# Designing a nanobody against ferrous iron transport protein A

The target is ferrous iron transport protein A from Thermoproteota.

Target sequence: MDLGRLVPLVTMRPGQRGRIVILDVGRGKARRLMEMGLLPGETVDVVSNSIGPVVVRVRGIILALGRNVASRIWVEVM

Starting nanobody, numbered sequentially along the chain: DVQLQASGGGSVQAGGSLRLSCVASQNIDDSYPRGWYRQVPGSQRERVALILRRGISYAGSVEGRFTISRDNAKNSIYLQMNNLKPEDSAVYYCRAYLSRSYWGQGTQVTVSS

In silico complex, binder last:
């Protein structure tokens, strides 16, 4: 069992899954991300991640996240 | 290499409080996660709390009772543990996520009913 692979979402590759652990953003932005379904404990699947936005699937919804935002979402890789 | 030194463990009756400290041998930028894990014999270490520049995360079993904090002038993080329960008994470890993961030595917390 893997105790420690915690990485920024922006570093994950397409096809990888992770569990959101922490949103390293201010309270207002954290609330907005959680309202979009990006909650601590939620599973996120990376759909695409090359030069533009990081595209993820969470709770069946596709979201495009700016790379700055994706660099502030910390995920435990599954 | 970064060295982490955890302290502040001890024995306390249920309902009591303890404060753990973890001192790093050098400054660690807030953009890197730091936190606390705990382990009972025979089990895996479980994440208790993490702190970054703006974000804090707690395990559900400790939320509302434990508070993680930091003092960067002292290269330290802390875990304030209130309303302790026997199930909180464990060896507590601090951890820092830099280019690689660093662990402190454990500090024993024992909570008697």
């Amino acid at each position: 069992m893997d105790l420690g692979r915690l990485v920024p979402l922006v570093t994950m590759r397409p096809g990888q899954r992770g569990r959101i652990v922490i949103l390293d953003v201010g309270r207002g932005k954290a609330r907005r991300l959680m309202e979009m379904g990006l909650l601590p404990g939620e599973t996120v699947d990376v759909v695409s991640n090359s030069i533009g936005p990081v595209v993820v699937r969470v709770r069946g919804i596709i979201l495009a996240l700016g790379r700055n935002v994706a660099s502030r979402i910390w995920v435990e890789v599954m | 290499d970064v060295q982490l030194q955890a302290s502040g463990g001890g024995s306390v009756q249920a309902g009591g409080s303890l404060r753990l400290s973890c001192v790093a041998s050098q400054n660690i930028d807030d953009s890197y996660p730091r936190g606390w894990y705990r382990q009972v014999p025979g089990s895996q270490r479980e994440r208790v709390a993490l702190i970054l520049r703006r974000g804090i995360s707690y395990a559900g079993s400790v939320e509302g009772r434990f508070t993680i904090s930091r003092d960067n002038a002292k290269n330290s993080i802390y875990l304030q543990m209130n309303n302790l329960k026997p199930e909180d008994s464990a060896v507590y470890y601090c951890r820092a996520y830099l280019s690689r993961s660093y662990w402190g030595q454990g500090t024993q917390v024992t909570v008697s009913s």

Every structure and outcome here is computed, and none comes from a measurement.

## The CDR2 region

Should we consider I56M a downgrade from the starting design?

Prediction: No, it is essentially a lateral move, and I56 stays. Isoleucine and methionine both just graze target I22, so the exchange of nonpolar side chains alters little at the interface.

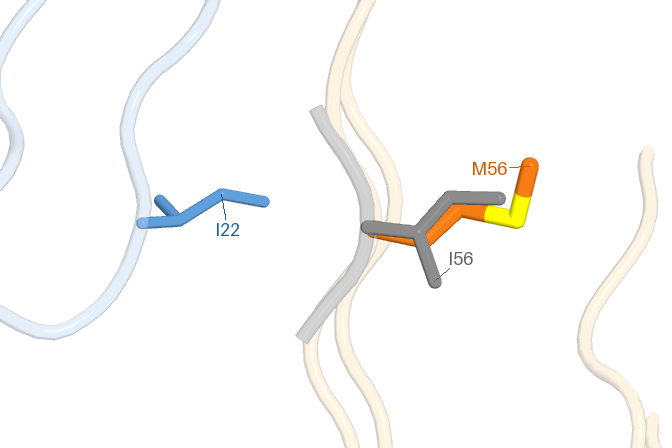
I56M beside target I22, with the old side chain gray, the new one orange and the target blue. Only one of the repeated predictions is pictured each time, with dashes for its possible hydrogen bonds; the text follows the consensus of the predictions, so the two can differ.

Should we prioritize G55S when choosing which binders to make?

Prediction: No, modelled binding falls. Binder G55 makes a backbone hydrogen bond to target D24, whereas serine only brushes target I22, L23 and D24. Binder R54 also loses its backbone bond to D24, suggesting that even a small side chain unsettles this turn.

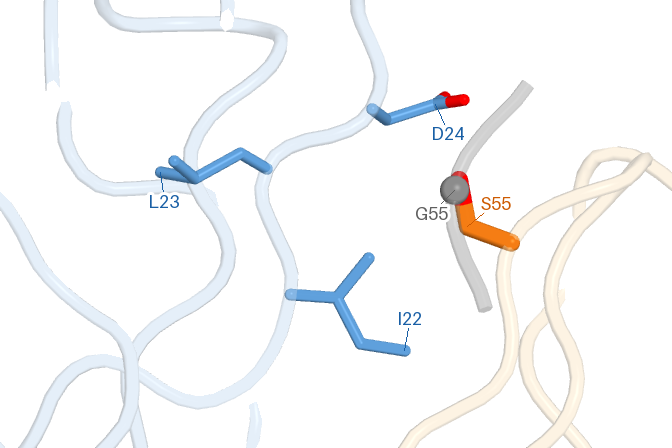
G55S with target I22, L23 and D24.

Does L50F make this a better binder?

Prediction: Yes, and it is carried forward. Leucine scarcely reaches target L6, V21 and I22, while phenylalanine rests against all three. Binder S57 also gains contact with target P40, and binder R95 with target L6. Fuller cover of this nonpolar patch may help, though that does not show a ring is required.

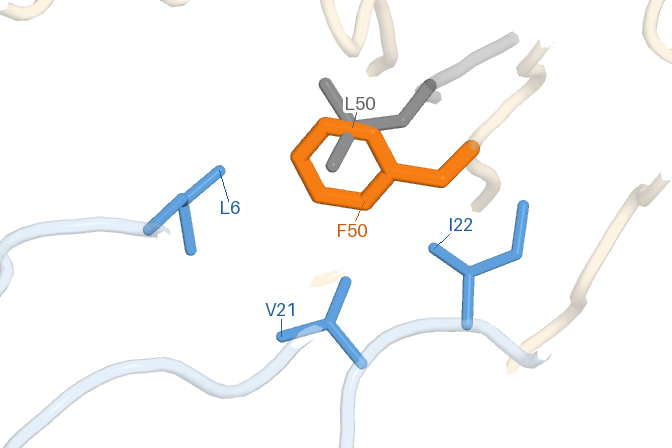
L50F with target L6, V21 and I22.

## Across the three CDRs

True or false: P33V would outperform the best design so far.

Prediction: False, it falls far behind. In CDR1, proline lies against target L6 and W74. Valine keeps only W74, the binder shifts its pose, and binder R53 loses a backbone bond to target D24. Proline's rigid ring may help seat the nanobody.

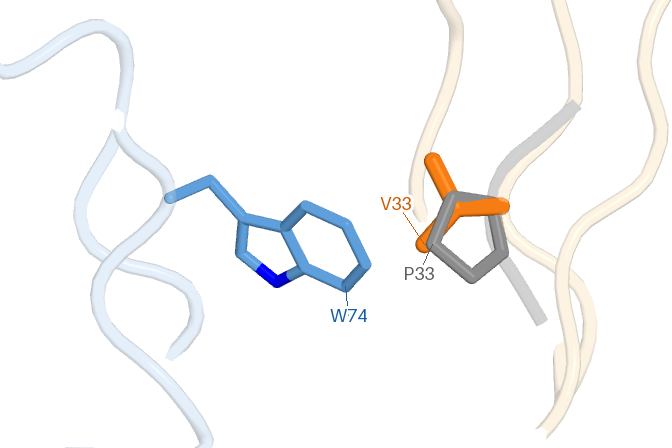
P33V with target W74, the old binder laid onto the new pose.

Is G55Y a downgrade from the best design so far?

Prediction: Yes, a large one. Glycine's backbone bonds to target D24, but the tyrosine variant cannot be placed reliably, so its contacts are unknown. The turn plausibly needs glycine's small size or its unusual backbone freedom.

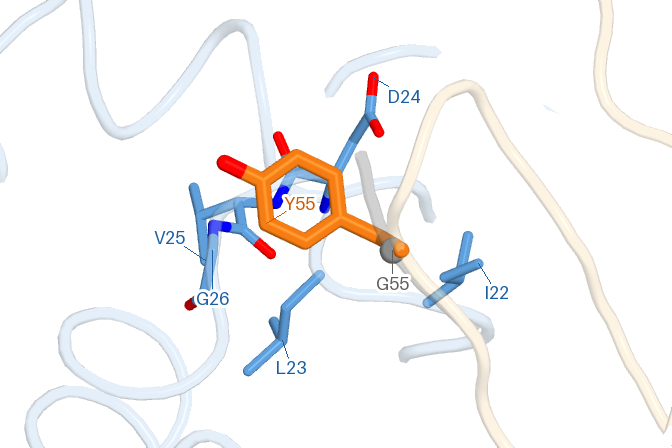
G55Y laid onto the earlier design's pose, with target I22 through G26.

Does Y97I deserve priority among the binders to make?

Prediction: No, expected binding drops sharply. In CDR3, tyrosine leans on target R5 and L6, and isoleucine retains only L6. Binder F50, S57 and R95 lose packing too. A branched, wholly nonpolar side chain may fit poorly against this stretch of the target.

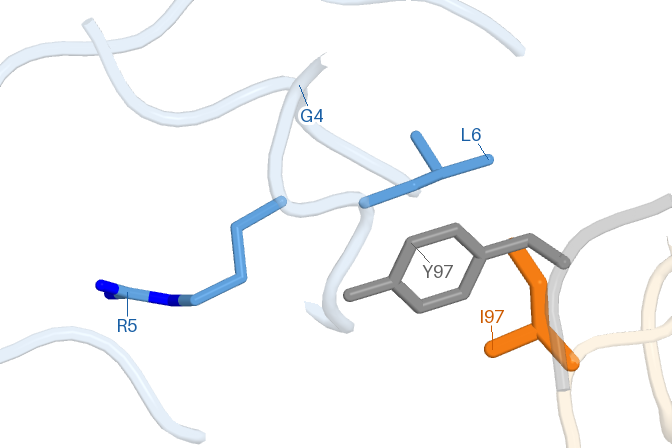
Y97I with target G4, R5 and L6.

Do we get a better binder with S57Y?

Prediction: No, a far worse one. Serine in CDR2 hydrogen-bonds to the backbone of target V21 and nestles against target I22 and P40. With tyrosine, no trustworthy pose emerges. Its hydroxyl sits much farther from the backbone, so it probably cannot take over serine's close-range role.

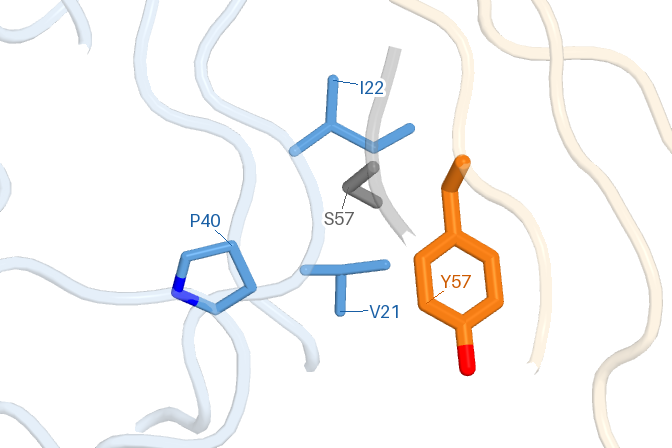
S57Y with target V21, I22 and P40.

## CDR2 along the target's strand and loop

True or false: R54Y would beat the best design so far.

Prediction: False, the two tie, and R54 stays. Tyrosine preserves the backbone bond to target D24 and the packing against target D24, V25 and R72. It gives up a salt bridge to D24 but also removes a positive charge near R72, and these effects may cancel.

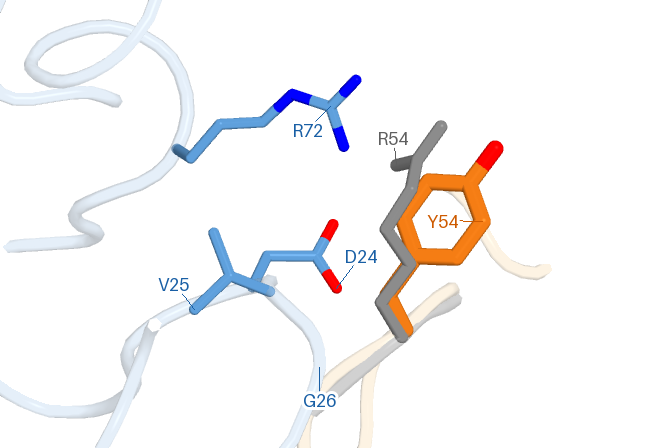
R54Y with target D24, V25, G26 and R72.

Should F50N count as a step down from the best design so far?

Prediction: No, it is a step sideways, and F50 stays. Asparagine keeps contact with target V21 but lets go of target L6 and I22. The contacts do not explain why this costs so little, and the tie cautions us against crediting phenylalanine's earlier gain to nonpolar packing alone.

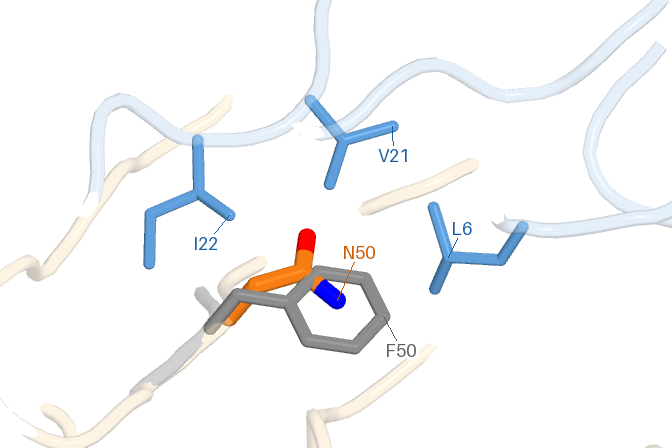
F50N with target L6, V21 and I22.

Should G55K move up our list of binders to make?

Prediction: No, computed binding weakens. Lysine reaches target I22 and hydrogen-bonds to the backbone of target V25, but binder positions 53, 54 and 55 all lose their backbone bonds to target D24. The new contacts apparently fail to make up for disturbing the glycine turn.

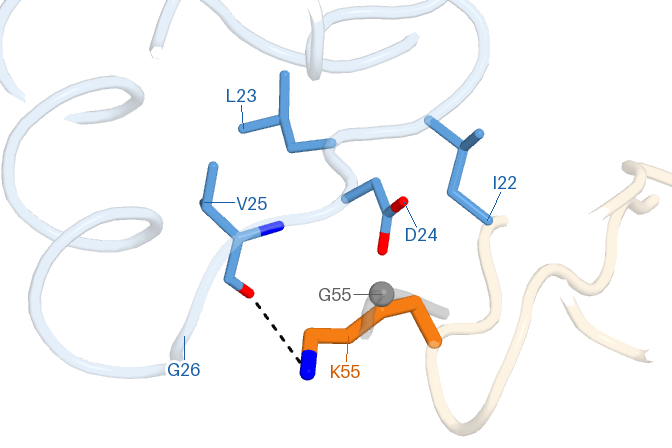
G55K with target I22 through G26.

Does L52V improve the binder?

Prediction: Yes, and it joins L50F in the best design so far. The shorter valine still meets target I22 and D24 but releases target W74, which binder Y97 now touches. Binder Y37 gains a hydrogen bond to target E76, while binder R53 and G55 lose their backbone bonds to target D24. The benefit may come from the interface resettling, since no single contact clearly accounts for it.

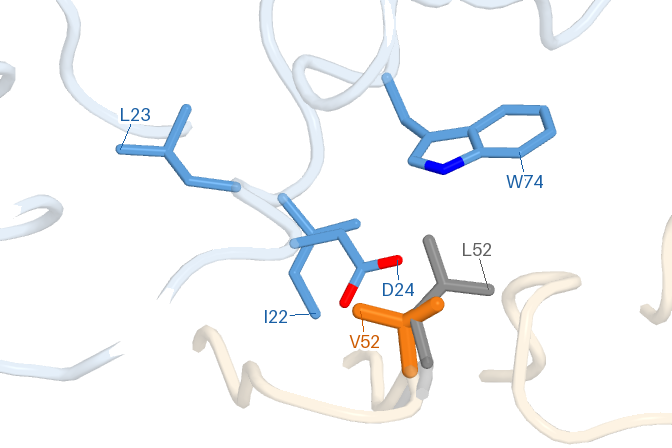
L52V with target I22, L23, D24 and W74.

True or false: R54K would bind better than the best design so far.

Prediction: False, they are expected to bind about equally, so arginine remains. Lysine keeps the positive charge, the backbone bond to target D24 and the contact with target V25, losing only the packing on D24. A backbone bond can survive a change of side chain, which may explain this position's tolerance.

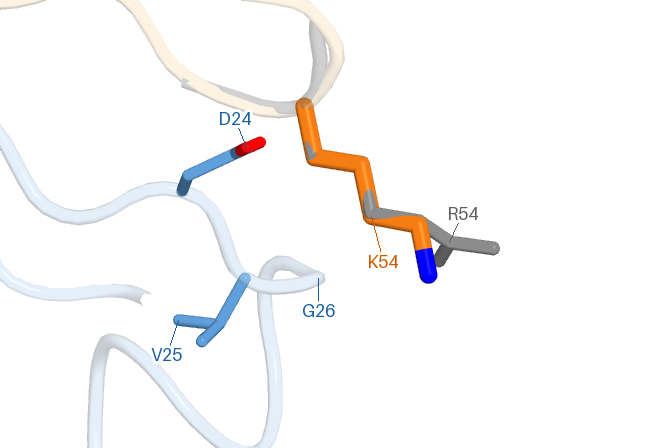
R54K with target D24, V25 and G26.

## CDR3 and the target's N-terminal segment

Would Y97N be a downgrade from the best design so far?

Prediction: No, an upgrade, and it is kept alongside L50F/L52V. Tyrosine rests on target L6 and W74. Asparagine gives up W74 but stays against L6 and adds a hydrogen bond to its backbone. That bond, which an isoleucine side chain cannot make, may outweigh the losses, including the bond from binder Y37 to target E76.

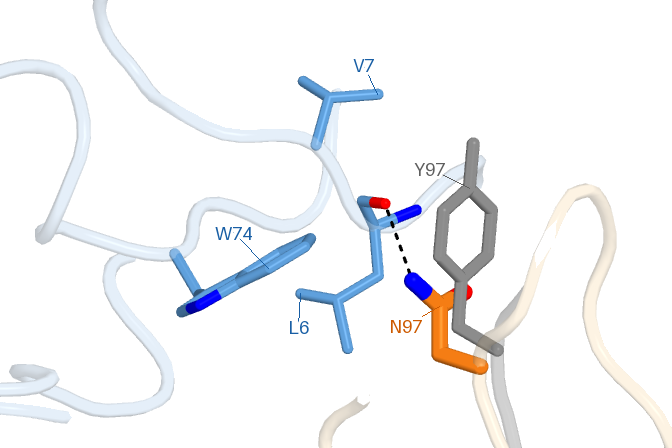
Y97N with target L6, V7 and W74.

## Around target D24

Is R53Y one to prioritize for making?

Prediction: No, modelled binding declines. Binder R53 forms a salt bridge with target D24, though it also sits near the positive target R72. Tyrosine merely skims D24. At this position, the attraction seems to be worth more than relief from the repulsion.

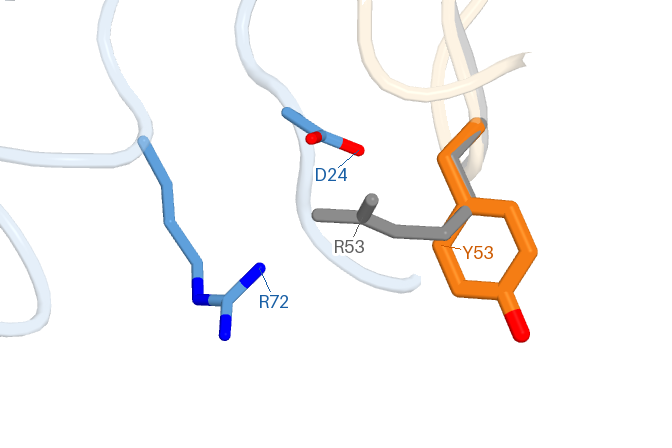
R53Y with target D24 and R72.

Does V52K give us a better binder?

Prediction: No, a worse one. Lysine gains a salt bridge to target D24 and contact with target W74, but abandons valine's packing on target I22. Binder Y37 also comes away from target L3. A charge may be costly to bury between nonpolar residues, even with a partner nearby.

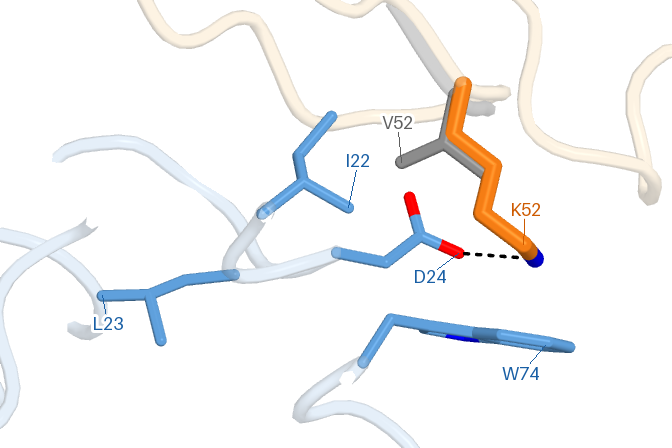
V52K with target I22, L23, D24 and W74.

True or false: G55L would outdo the best design so far.

Prediction: False, it does far worse, and no dependable pose is found. By now binder G55 only lightly touches target I22 through V25, with no backbone bond to D24. Its value therefore seems to lie in the shape it allows the turn to take.

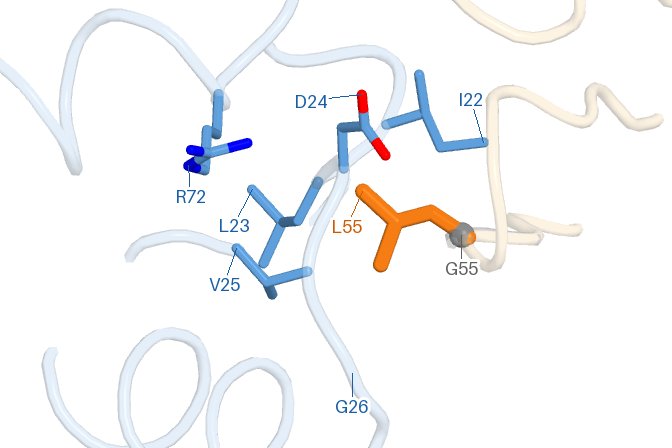
G55L laid onto the earlier design's pose, with target I22 through G26 and R72.

## The whole interface

The best design overall is L50F/L52V/Y97N. It is predicted to bind far better than the starting nanobody, and its interface is modelled with confidence.

Final sequence: DVQLQASGGGSVQAGGSLRLSCVASQNIDDSYPRGWYRQVPGSQRERVAFIVRRGISYAGSVEGRFTISRDNAKNSIYLQMNNLKPEDSAVYYCRANLSRSYWGQGTQVTVSS

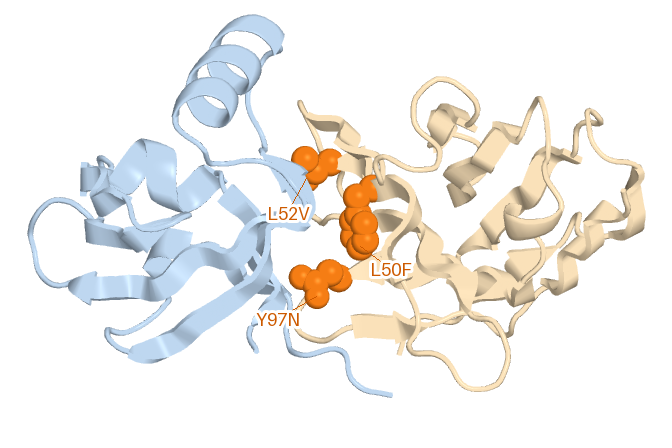
The final complex, with the target pale blue, the binder pale orange and the L50F/L52V/Y97N side chains as orange spheres.

What, then, does this target want? The predictions favor a binder that covers the nonpolar surface of target L6, V21, I22 and W74. Proline suits binder position 33, and compact valine does better at 52 than leucine or lysine. At 50, phenylalanine beats leucine, although asparagine does about as well. Binder framework residues Y37, R45 and W103 add packing on target L3, but their roles are untested.

The predictions also favor short polar side chains that bond to the target's backbone: binder S57 to target V21, and binder N97 to target L6. Target D24 takes a salt bridge from binder R53 and a backbone bond from binder position 54, where arginine, lysine and tyrosine all serve.

They argue against tyrosine at binder positions 53 and 57, valine at 33, isoleucine at 97 and lysine at 52. Binder position 55 is best left as glycine, since every replacement tried there is predicted to weaken binding.